# Mutations in a minibinder against an Atopobiaceae metal-dependent transcriptional regulator

## The starting interface

The target is a metal-dependent transcriptional regulator from Atopobiaceae, possibly a single domain of it, and the binder has 70 residues.

Target sequence: MTTKISTHGKESLTMASEDYLEAIFRLSTEKGGTGEVHSVDVADQLHVSKASVNKALAVLRENGMIEQMRYGCITLTDRGKAYGADVWHRHRTLRAFLTQTLGVDAKTANDEACLMEHDLSEDTMRRWVDYLESQGVSLPD

Starting binder: MNVDELDEDEVNDKFYYALYKAGDDEEVDEYIDEFFKIFLEDDDDDEALERLKKLFKKFLAELEKKKKKQ

Predicted structure:
């Protein structure tokens, strides 16, 4: 059953939509790139079909995360950039904790950070960030 | 291009780029809205694909009409 994305206004997305938005954000900030993100780049990054990408783009567009696309480029709105940056920051925070504090190998840490990042409250994430800072752990940009 | 011969991946890719390659045009914006609307509706995958092909053919026909008027 295909369900409507249950959002509370424009405050949250589903886990799947957050994964797509994070991917778009990361691709848009990639070193040495033009900042241009195409649907094929997202499909390649996430190992999904182009139909799946288009479905995710429809949801993100309806929620105000991307704008009208030009010349095949996906463009994040200011809201989309902020949301995507937050999801990515959560990921980097958790990954740093798993690798640097707990000694988890890089691949496992990345996979588990991806699973964890969607379900934590903002308060928990803030406390996690504060803890890492108190321990001298730096987060790469 | 024969839209009916395209597989699902090709339709999704080619229609997506055709819409945005057509440029800043209010008529194209309406097709973009309809394109994304297909993915938001609670249709099964086969029905969605057939609607997508139908819309793509309509879009291409409109582009051809604009060329003949010029």
């Amino acid at each position: 059953m295909t369900t409507k994305i249950s959002t509370h206004g424009k405050e949250s997305l589903t886990m799947a939509s957050e994964d797509y938005l994070e991917a778009i954000f990361r691709l848009s900030t990639e070193k040495g790139g033009t900042g241009e993100v195409h649907s094929v780049d997202v499909a390649d990054q996430l190992h999904v079909s182009k139909a799946s990408v288009n479905k995710a783009l429809a949801v993100l567009r309806e929620n105000g995360m991307i704008e009208q696309m030009r010349y095949g480029c996906i463009t994040l709105t200011d809201r989309g950039k902020a949301y995507g940056a937050d999801v990515w920051h959560r990921h980097r925070t958790l990954r740093a904790f798993l690798t640097q504090t707990l000694g988890v190998d890089a691949k496992t840490a990345n996979d588990e950070a991806c699973l964890m990042e969607h379900d934590l409250s903002e308060d928990t994430m803030r406390r996690w960030v504060d803890y890492l800072e108190s321990q001298g752990v730096s987060l790469p940009d | 291009m024969n839209v009916d011969e395209l597989d699902e991946d090709e339709v999704n890719d080619k229609f997506y780029y055709a819409l945005y390659k057509a440029g800043d045009d209010e008529e194209v914006d309406e097709y973009i809205d309809e394109f994304f609307k297909i993915f938001l509706e609670d249709d099964d995958d086969d029905e969605a694909l057939e609607r997508l092909k139908k819309l793509f053919k309509k879009f291409l026909a409109e582009l051809e009409k604009k060329k003949k008027k010029q």

The binder's first two helices lie against a helical stretch of the target, K50 to E62, and the loop from Q68 to G72. Binder Y16 and Y20 extend from helix 1, while I32, F35, F36, F39 and L40 provide the nonpolar face of helix 2. Acidic side chains pair with target K50, R61 and R70.

All structures here, and all gains, losses or unchanged outcomes, are estimated by computation rather than measured. Each round mutates the best binder so far, called the reference, and is compared with it.

## Contacts along the target helix and loop

Round 1 combines F to L at position 39 with L to W at position 40, and is predicted to weaken binding. In the reference, these helix 2 residues cover target N54 and K55, and A58, V59 and E62, respectively. The variant has no reliable pose, so a poor fit from shrinking one and enlarging the other remains an inference.

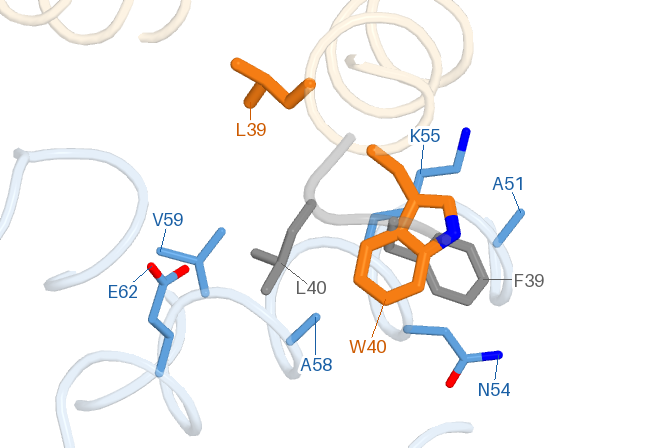
F to L at position 39 and L to W at position 40 near target N54, K55, A58 and E62, with old side chains gray, new ones orange and target residues blue. In every panel, a dashed line is a polar contact in that particular model; the text counts only contacts that most of the models share.

Round 2 makes L to F at position 19, D to E at position 25 and K to A at position 68, which together are predicted to strengthen binding. Previously without stable target contacts, position 19 in helix 1 now grazes target M69, Y71 and G72, and loop position 25 brushes target R70. Binder A68, in helix 3, stays off the interface. Binder Y16 gains a hydrogen bond to target N54, and binder D24 gains contacts with target R70 and Y71, although some helix 1 packing is lost. No single mutation can be credited, and all three enter the reference.

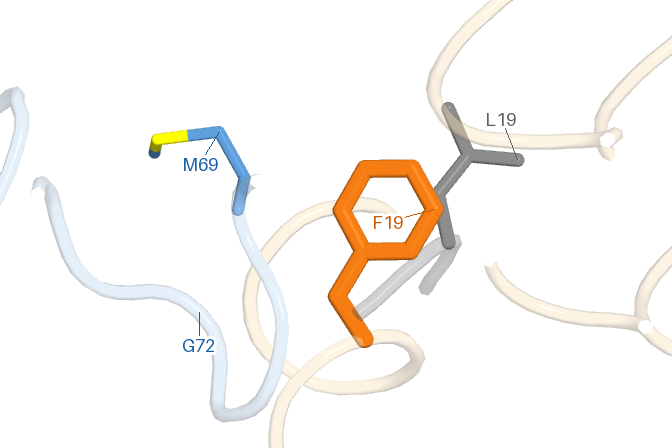
L to F at position 19, beside target M69 and G72.

In round 3, Y to E at position 16 and F to Y at position 39 are predicted to weaken binding greatly. Binder Y16 had rested against target S39, M69 and G72 while bonding to N54. Glutamate would replace that broad ring with a charge that is costly to bury, though no dependable pose confirms this.

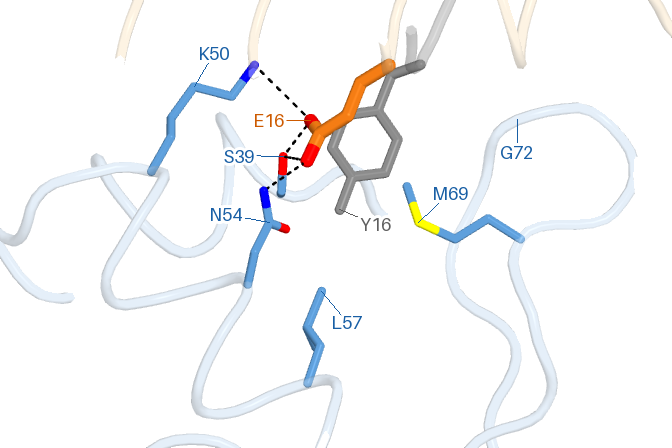
Y to E at position 16, with target S39, N54, M69 and G72.

Round 4 introduces F to M at position 19, I to M at position 32 and F to G at position 39. Predicted binding is much weaker, and the binder's placement becomes uncertain. Glycine removes the ring covering target A51, N54 and K55 and may destabilize helix 2. Flexible methionines could also fit the target loop less firmly, where binder I32 had met M69 and R70.

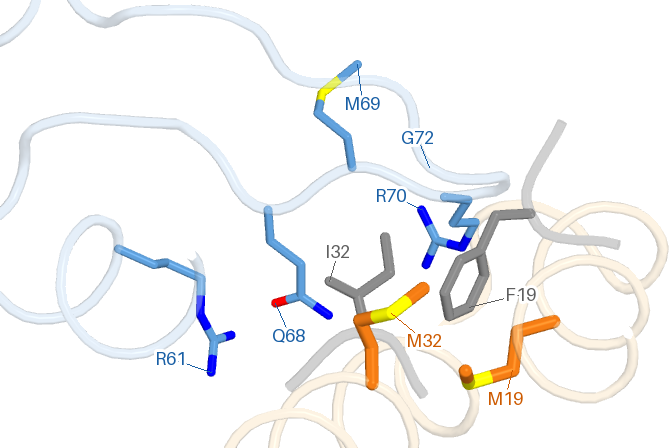
I to M at position 32 and F to M at position 19, near target M69, R70 and G72.

Round 5, with E to D at position 8, F to I at position 19 and F to Y at position 35, is predicted to weaken binding sharply. Binder E8 and F19 had touched the target only lightly, while F35 lay against target N54. With no trustworthy new pose, these modest contacts do not explain so large a loss.

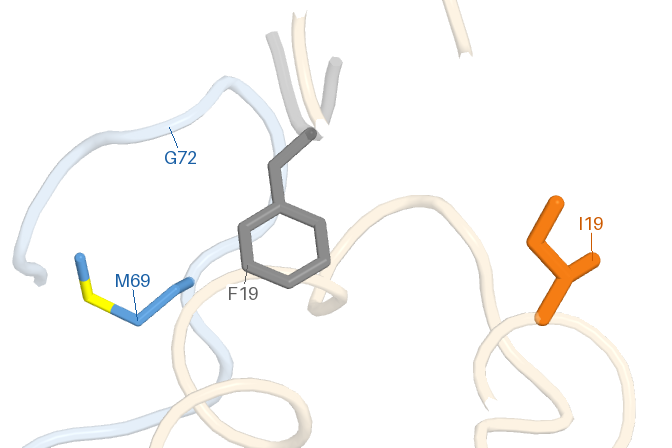
F to I at position 19, laid onto the reference pose near target M69 and G72.

## The target loop and its neighbors

Round 6 pairs I to Y at position 32 with A to V at position 48, and is predicted to strengthen binding greatly. Isoleucine offered only nonpolar contact with target M69 and R70. Tyrosine lies against M69 and G72 and hydrogen-bonds to the backbone of Y71 and G72, a chemistry suited to a loop with exposed peptide groups. This probably outweighs the lost contact of binder Y16 with target M69 and the lost backbone bond of binder D24 to target R70. Binder V48, in helix 3, has no lasting target contact but could contribute through the fold. Both mutations are carried forward.

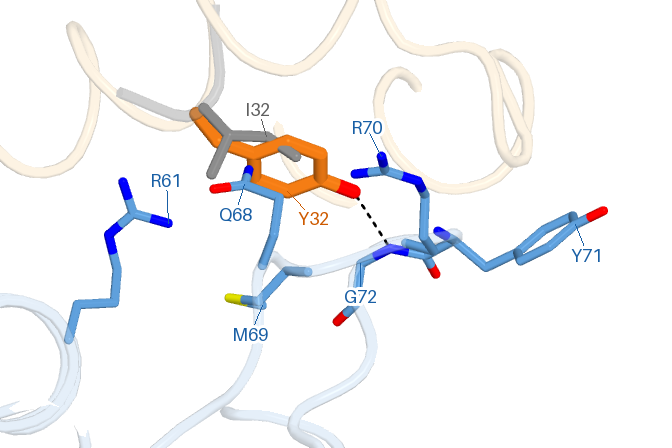
I to Y at position 32, with target M69, R70, Y71 and G72.

Round 7 makes Y to F at position 20 and E to I at position 25, leaving predicted binding about the same. Either ring at position 20 contacts target Y71, suggesting that the hydroxyl is dispensable, and neither residue at position 25 holds a stable contact. Nearby packing shifts without net benefit, so the reference is retained.

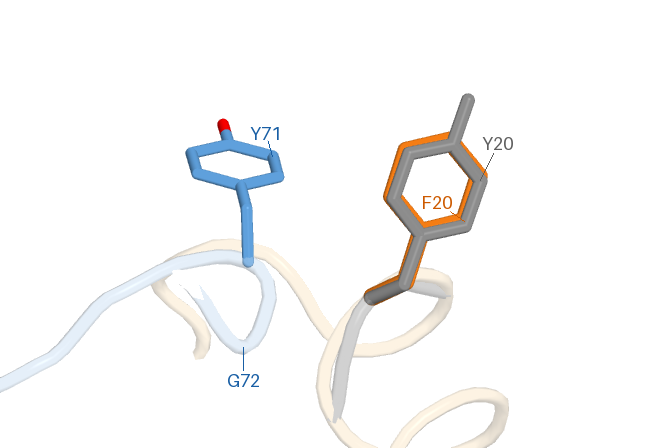
Y to F at position 20, beside target Y71 and G72.

Round 8 brings together Y to G at position 20, D to K at position 29 and F to Y at position 39. The set is predicted to weaken binding substantially. Glycine scarcely reaches target Y71, and lysine gives up the salt bridge to target R70 while placing positive charge near R61. Binder Y32 also loses its bond to the target Y71 backbone. Binder Y39 keeps the old packing and adds a hydrogen bond to target N54, so the loss more plausibly arises near the loop.

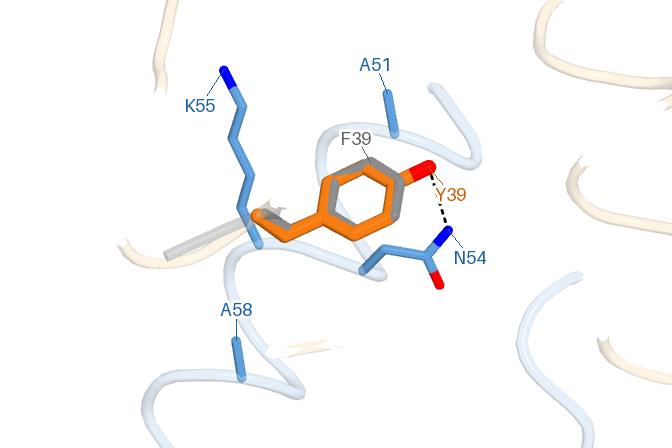
F to Y at position 39, with target A51, N54, K55 and A58.

In round 9, G to L at position 23 and Y to T at position 32 are predicted to weaken binding markedly. No convincing pose emerges. Threonine is probably too short to reach the target backbone as tyrosine did, and leucine may strain the binder loop where glycine skimmed target R70 and Y71.

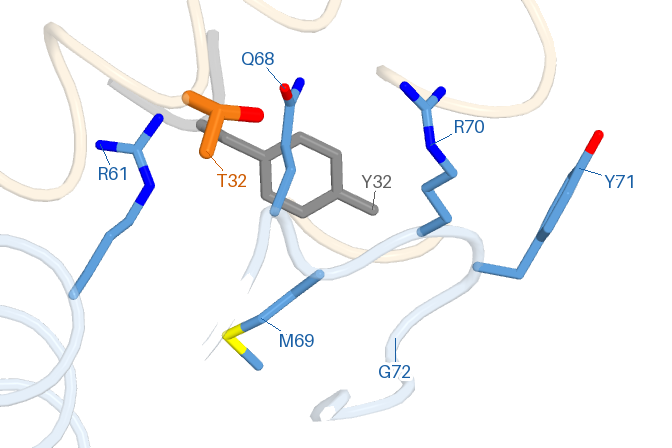
Y to T at position 32, near target M69, Y71 and G72.

## Around target N54

Round 10 combines N to D at position 12, Y to E at position 16 and F to Y at position 36, with far weaker predicted binding. Binder N12 and Y16 had both hydrogen-bonded to target N54, while F36 sat among target N54, L57, A58, R61 and M69. The new pose is unresolved, but two added charges and a hydroxyl in a largely nonpolar site could each be unfavorable.

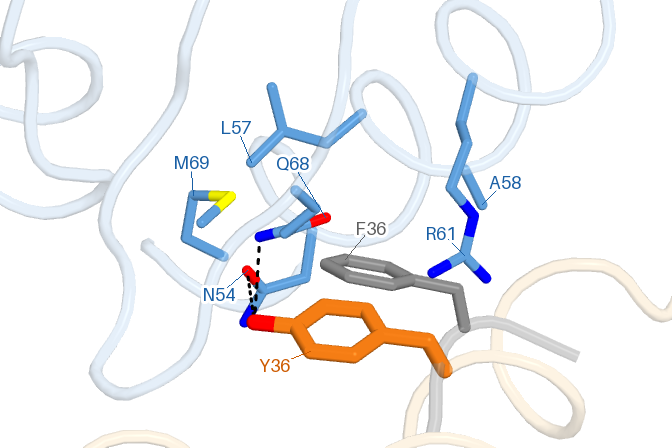
F to Y at position 36, among target N54, L57, A58, R61 and M69.

Round 11 makes Y to F at position 20, D to N at position 29 and F to Q at position 39. These are predicted to weaken binding greatly, and the complex is poorly defined. Because the first mutation was tolerated in round 7, likelier causes are the neutralized partner of target R70 and the polar amide replacing the ring at position 39.

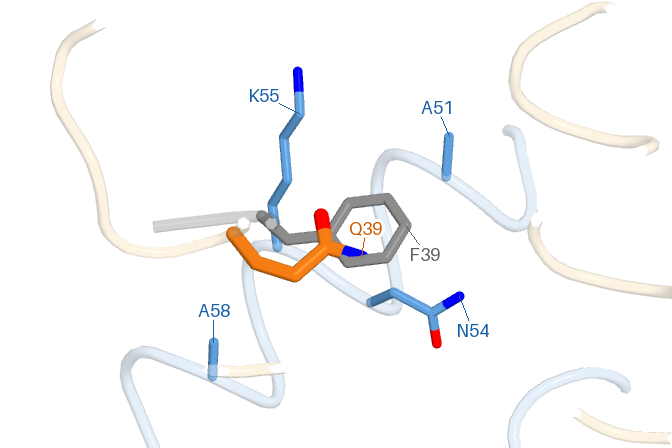
F to Q at position 39, near target A51, N54 and K55.

For round 12, N to Q at position 12 and F to W at position 39 are predicted to weaken binding severely. Both enlarge a side chain adjoining target N54. Glutamine may misplace the hydrogen-bonding amide and tryptophan may crowd the target helix, although no reliable pose distinguishes these possibilities.

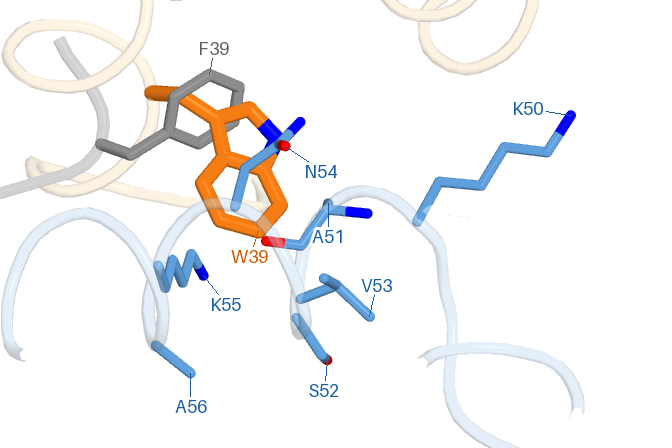
F to W at position 39, laid onto the reference pose near target A51, N54 and K55.

Round 13 introduces Y to F at position 16, D to A at position 24 and L to D at position 40. Predicted binding weakens steeply, with no credible placement. Phenylalanine cannot supply the hydroxyl bond to target N54, and alanine offers less to target R70 and Y71. Aspartate would bring negative charge toward target E62, where leucine had fitted beside A58.

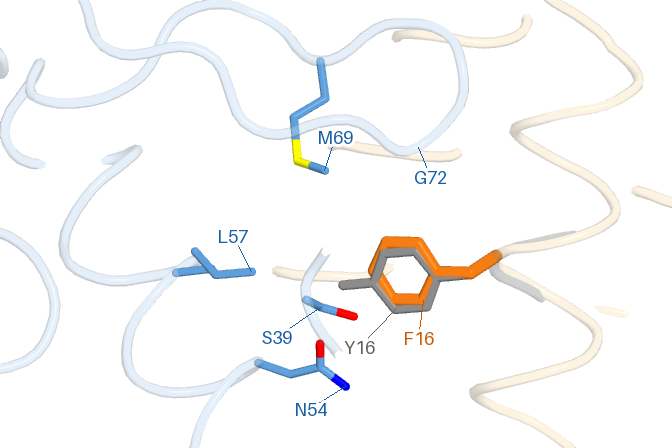
Y to F at position 16, laid onto the reference pose with target S39, N54 and G72.

## The helix 2 face and flanking charges

Round 14, F to R at position 35 with L to Y at position 40, is predicted to weaken binding considerably. Arginine replaces a ring beside target N54 with positive charge near a lysine-bearing helix, and tyrosine may be too bulky against target A58 and E62. An uncertain pose leaves both explanations tentative.

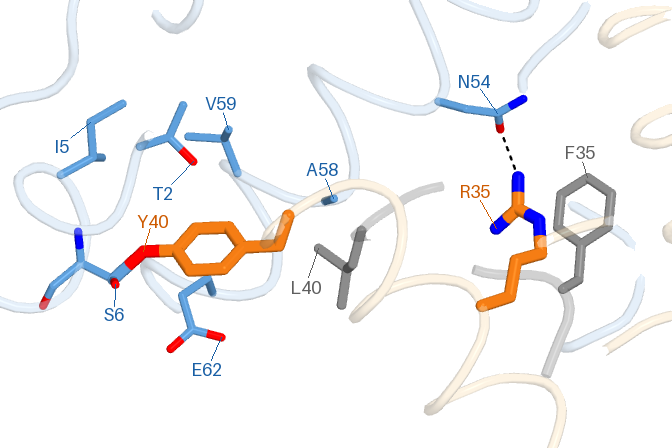
L to Y at position 40 and F to R at position 35, near target N54, A58 and E62.

In round 15, G to K at position 23, D to S at position 29 and F to H at position 39 give much weaker predicted binding and no settled pose. The first two add a positive charge and remove a negative one near target R70. Histidine keeps a ring for the target A51 to K55 surface, but a smaller, more polar one that may cover it less well.

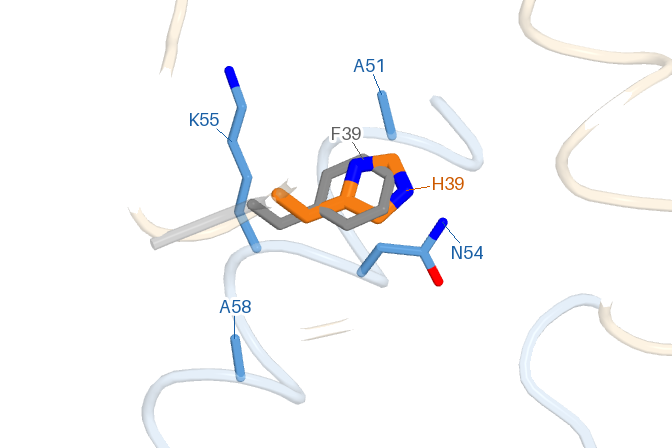
F to H at position 39, laid onto the reference pose near target A51, N54 and K55.

Round 16 makes Y to W at position 20, D to T at position 24 and F to I at position 39, and is predicted to weaken binding greatly. The first two reshape the contact with target R70 and Y71, while branched isoleucine may not reproduce the flat ring over target N54 and K55. The new contacts cannot be assigned reliably.

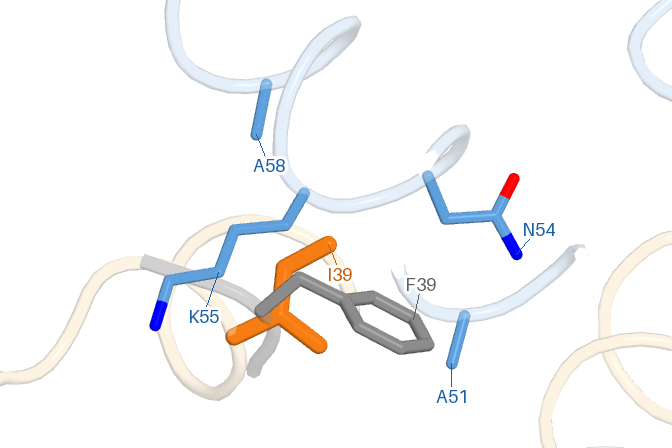
F to I at position 39, beside target A51, N54 and K55.

Round 17 combines E to K at position 25, Y to D at position 32 and D to R at position 33. Predicted binding is far weaker, and the pose is indeterminate. Aspartate at position 32 probably forfeits tyrosine's packing and backbone bonds, while arginine would turn the salt bridge with target R61 into repulsion. Position 25 had no stable contact to lose.

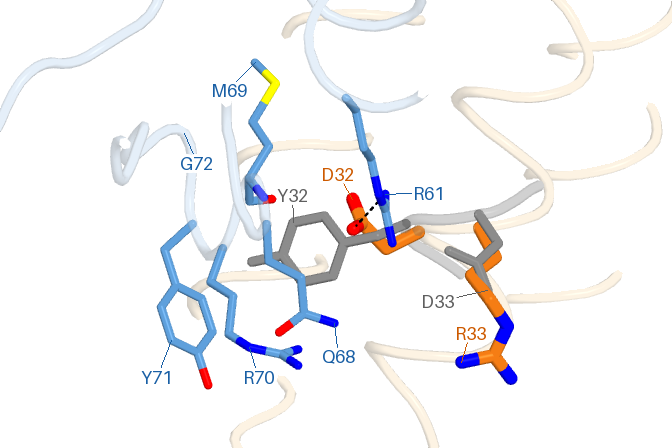
Y to D at position 32 and D to R at position 33, with target R61, M69, Y71 and G72.

In round 18, N to E at position 12 and D to E at position 13 are predicted to weaken binding heavily. Binder N12 had bonded to target N54, and D13 had paired with target K50. Glutamates might seem suited to that lysine, but no dependable pose results, suggesting that side-chain length or the amide matters more than added charge.

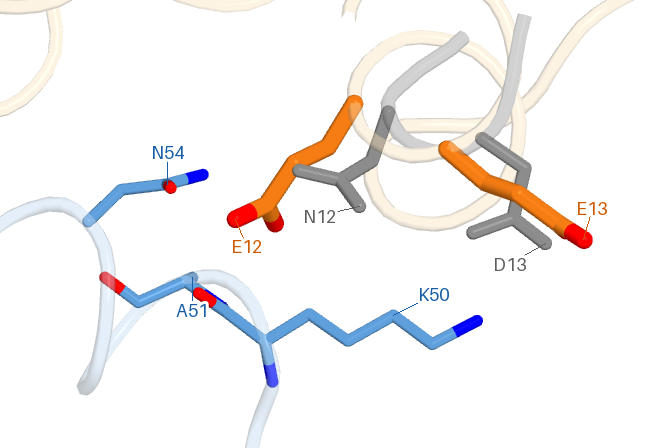
N to E at position 12 and D to E at position 13, laid onto the reference pose near target K50 and N54.

## What the target favors

The best design is the round 6 reference, which also carries the round 2 mutations. Its interface is modelled with confidence, and its predicted binding is much stronger than that of the starting design.

Final binder: MNVDELDEDEVNDKFYYAFYKAGDEEEVDEYYDEFFKIFLEDDDDDEVLERLKKLFKKFLAELEKKKAKQ

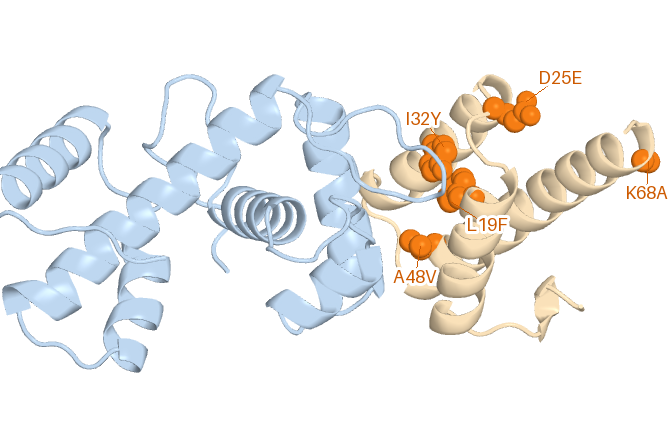
The whole final complex, with the target pale blue, the binder pale orange and side chains that differ from the start as orange spheres.

The predictions favor an aromatic face bordered by acidic residues. On the binder, this means tyrosine at position 32 to reach the target loop backbone, phenylalanines at 35, 36 and 39 along the target helix, and leucine at 40 against target A58. Binder N12 and Y16 supply hydrogen bonds to target N54, and position 20 accepts tyrosine or phenylalanine against target Y71. Aspartates at 13, 29 and 33 pair with target K50, R70 and R61, respectively, while the one at 24 adjoins R70.

The predictions disfavor stripping away these rings, burying charge among them, enlarging position 40 or placing positive residues near the target's arginines. Because every round combines mutations, these preferences are better supported as a pattern than at any single position.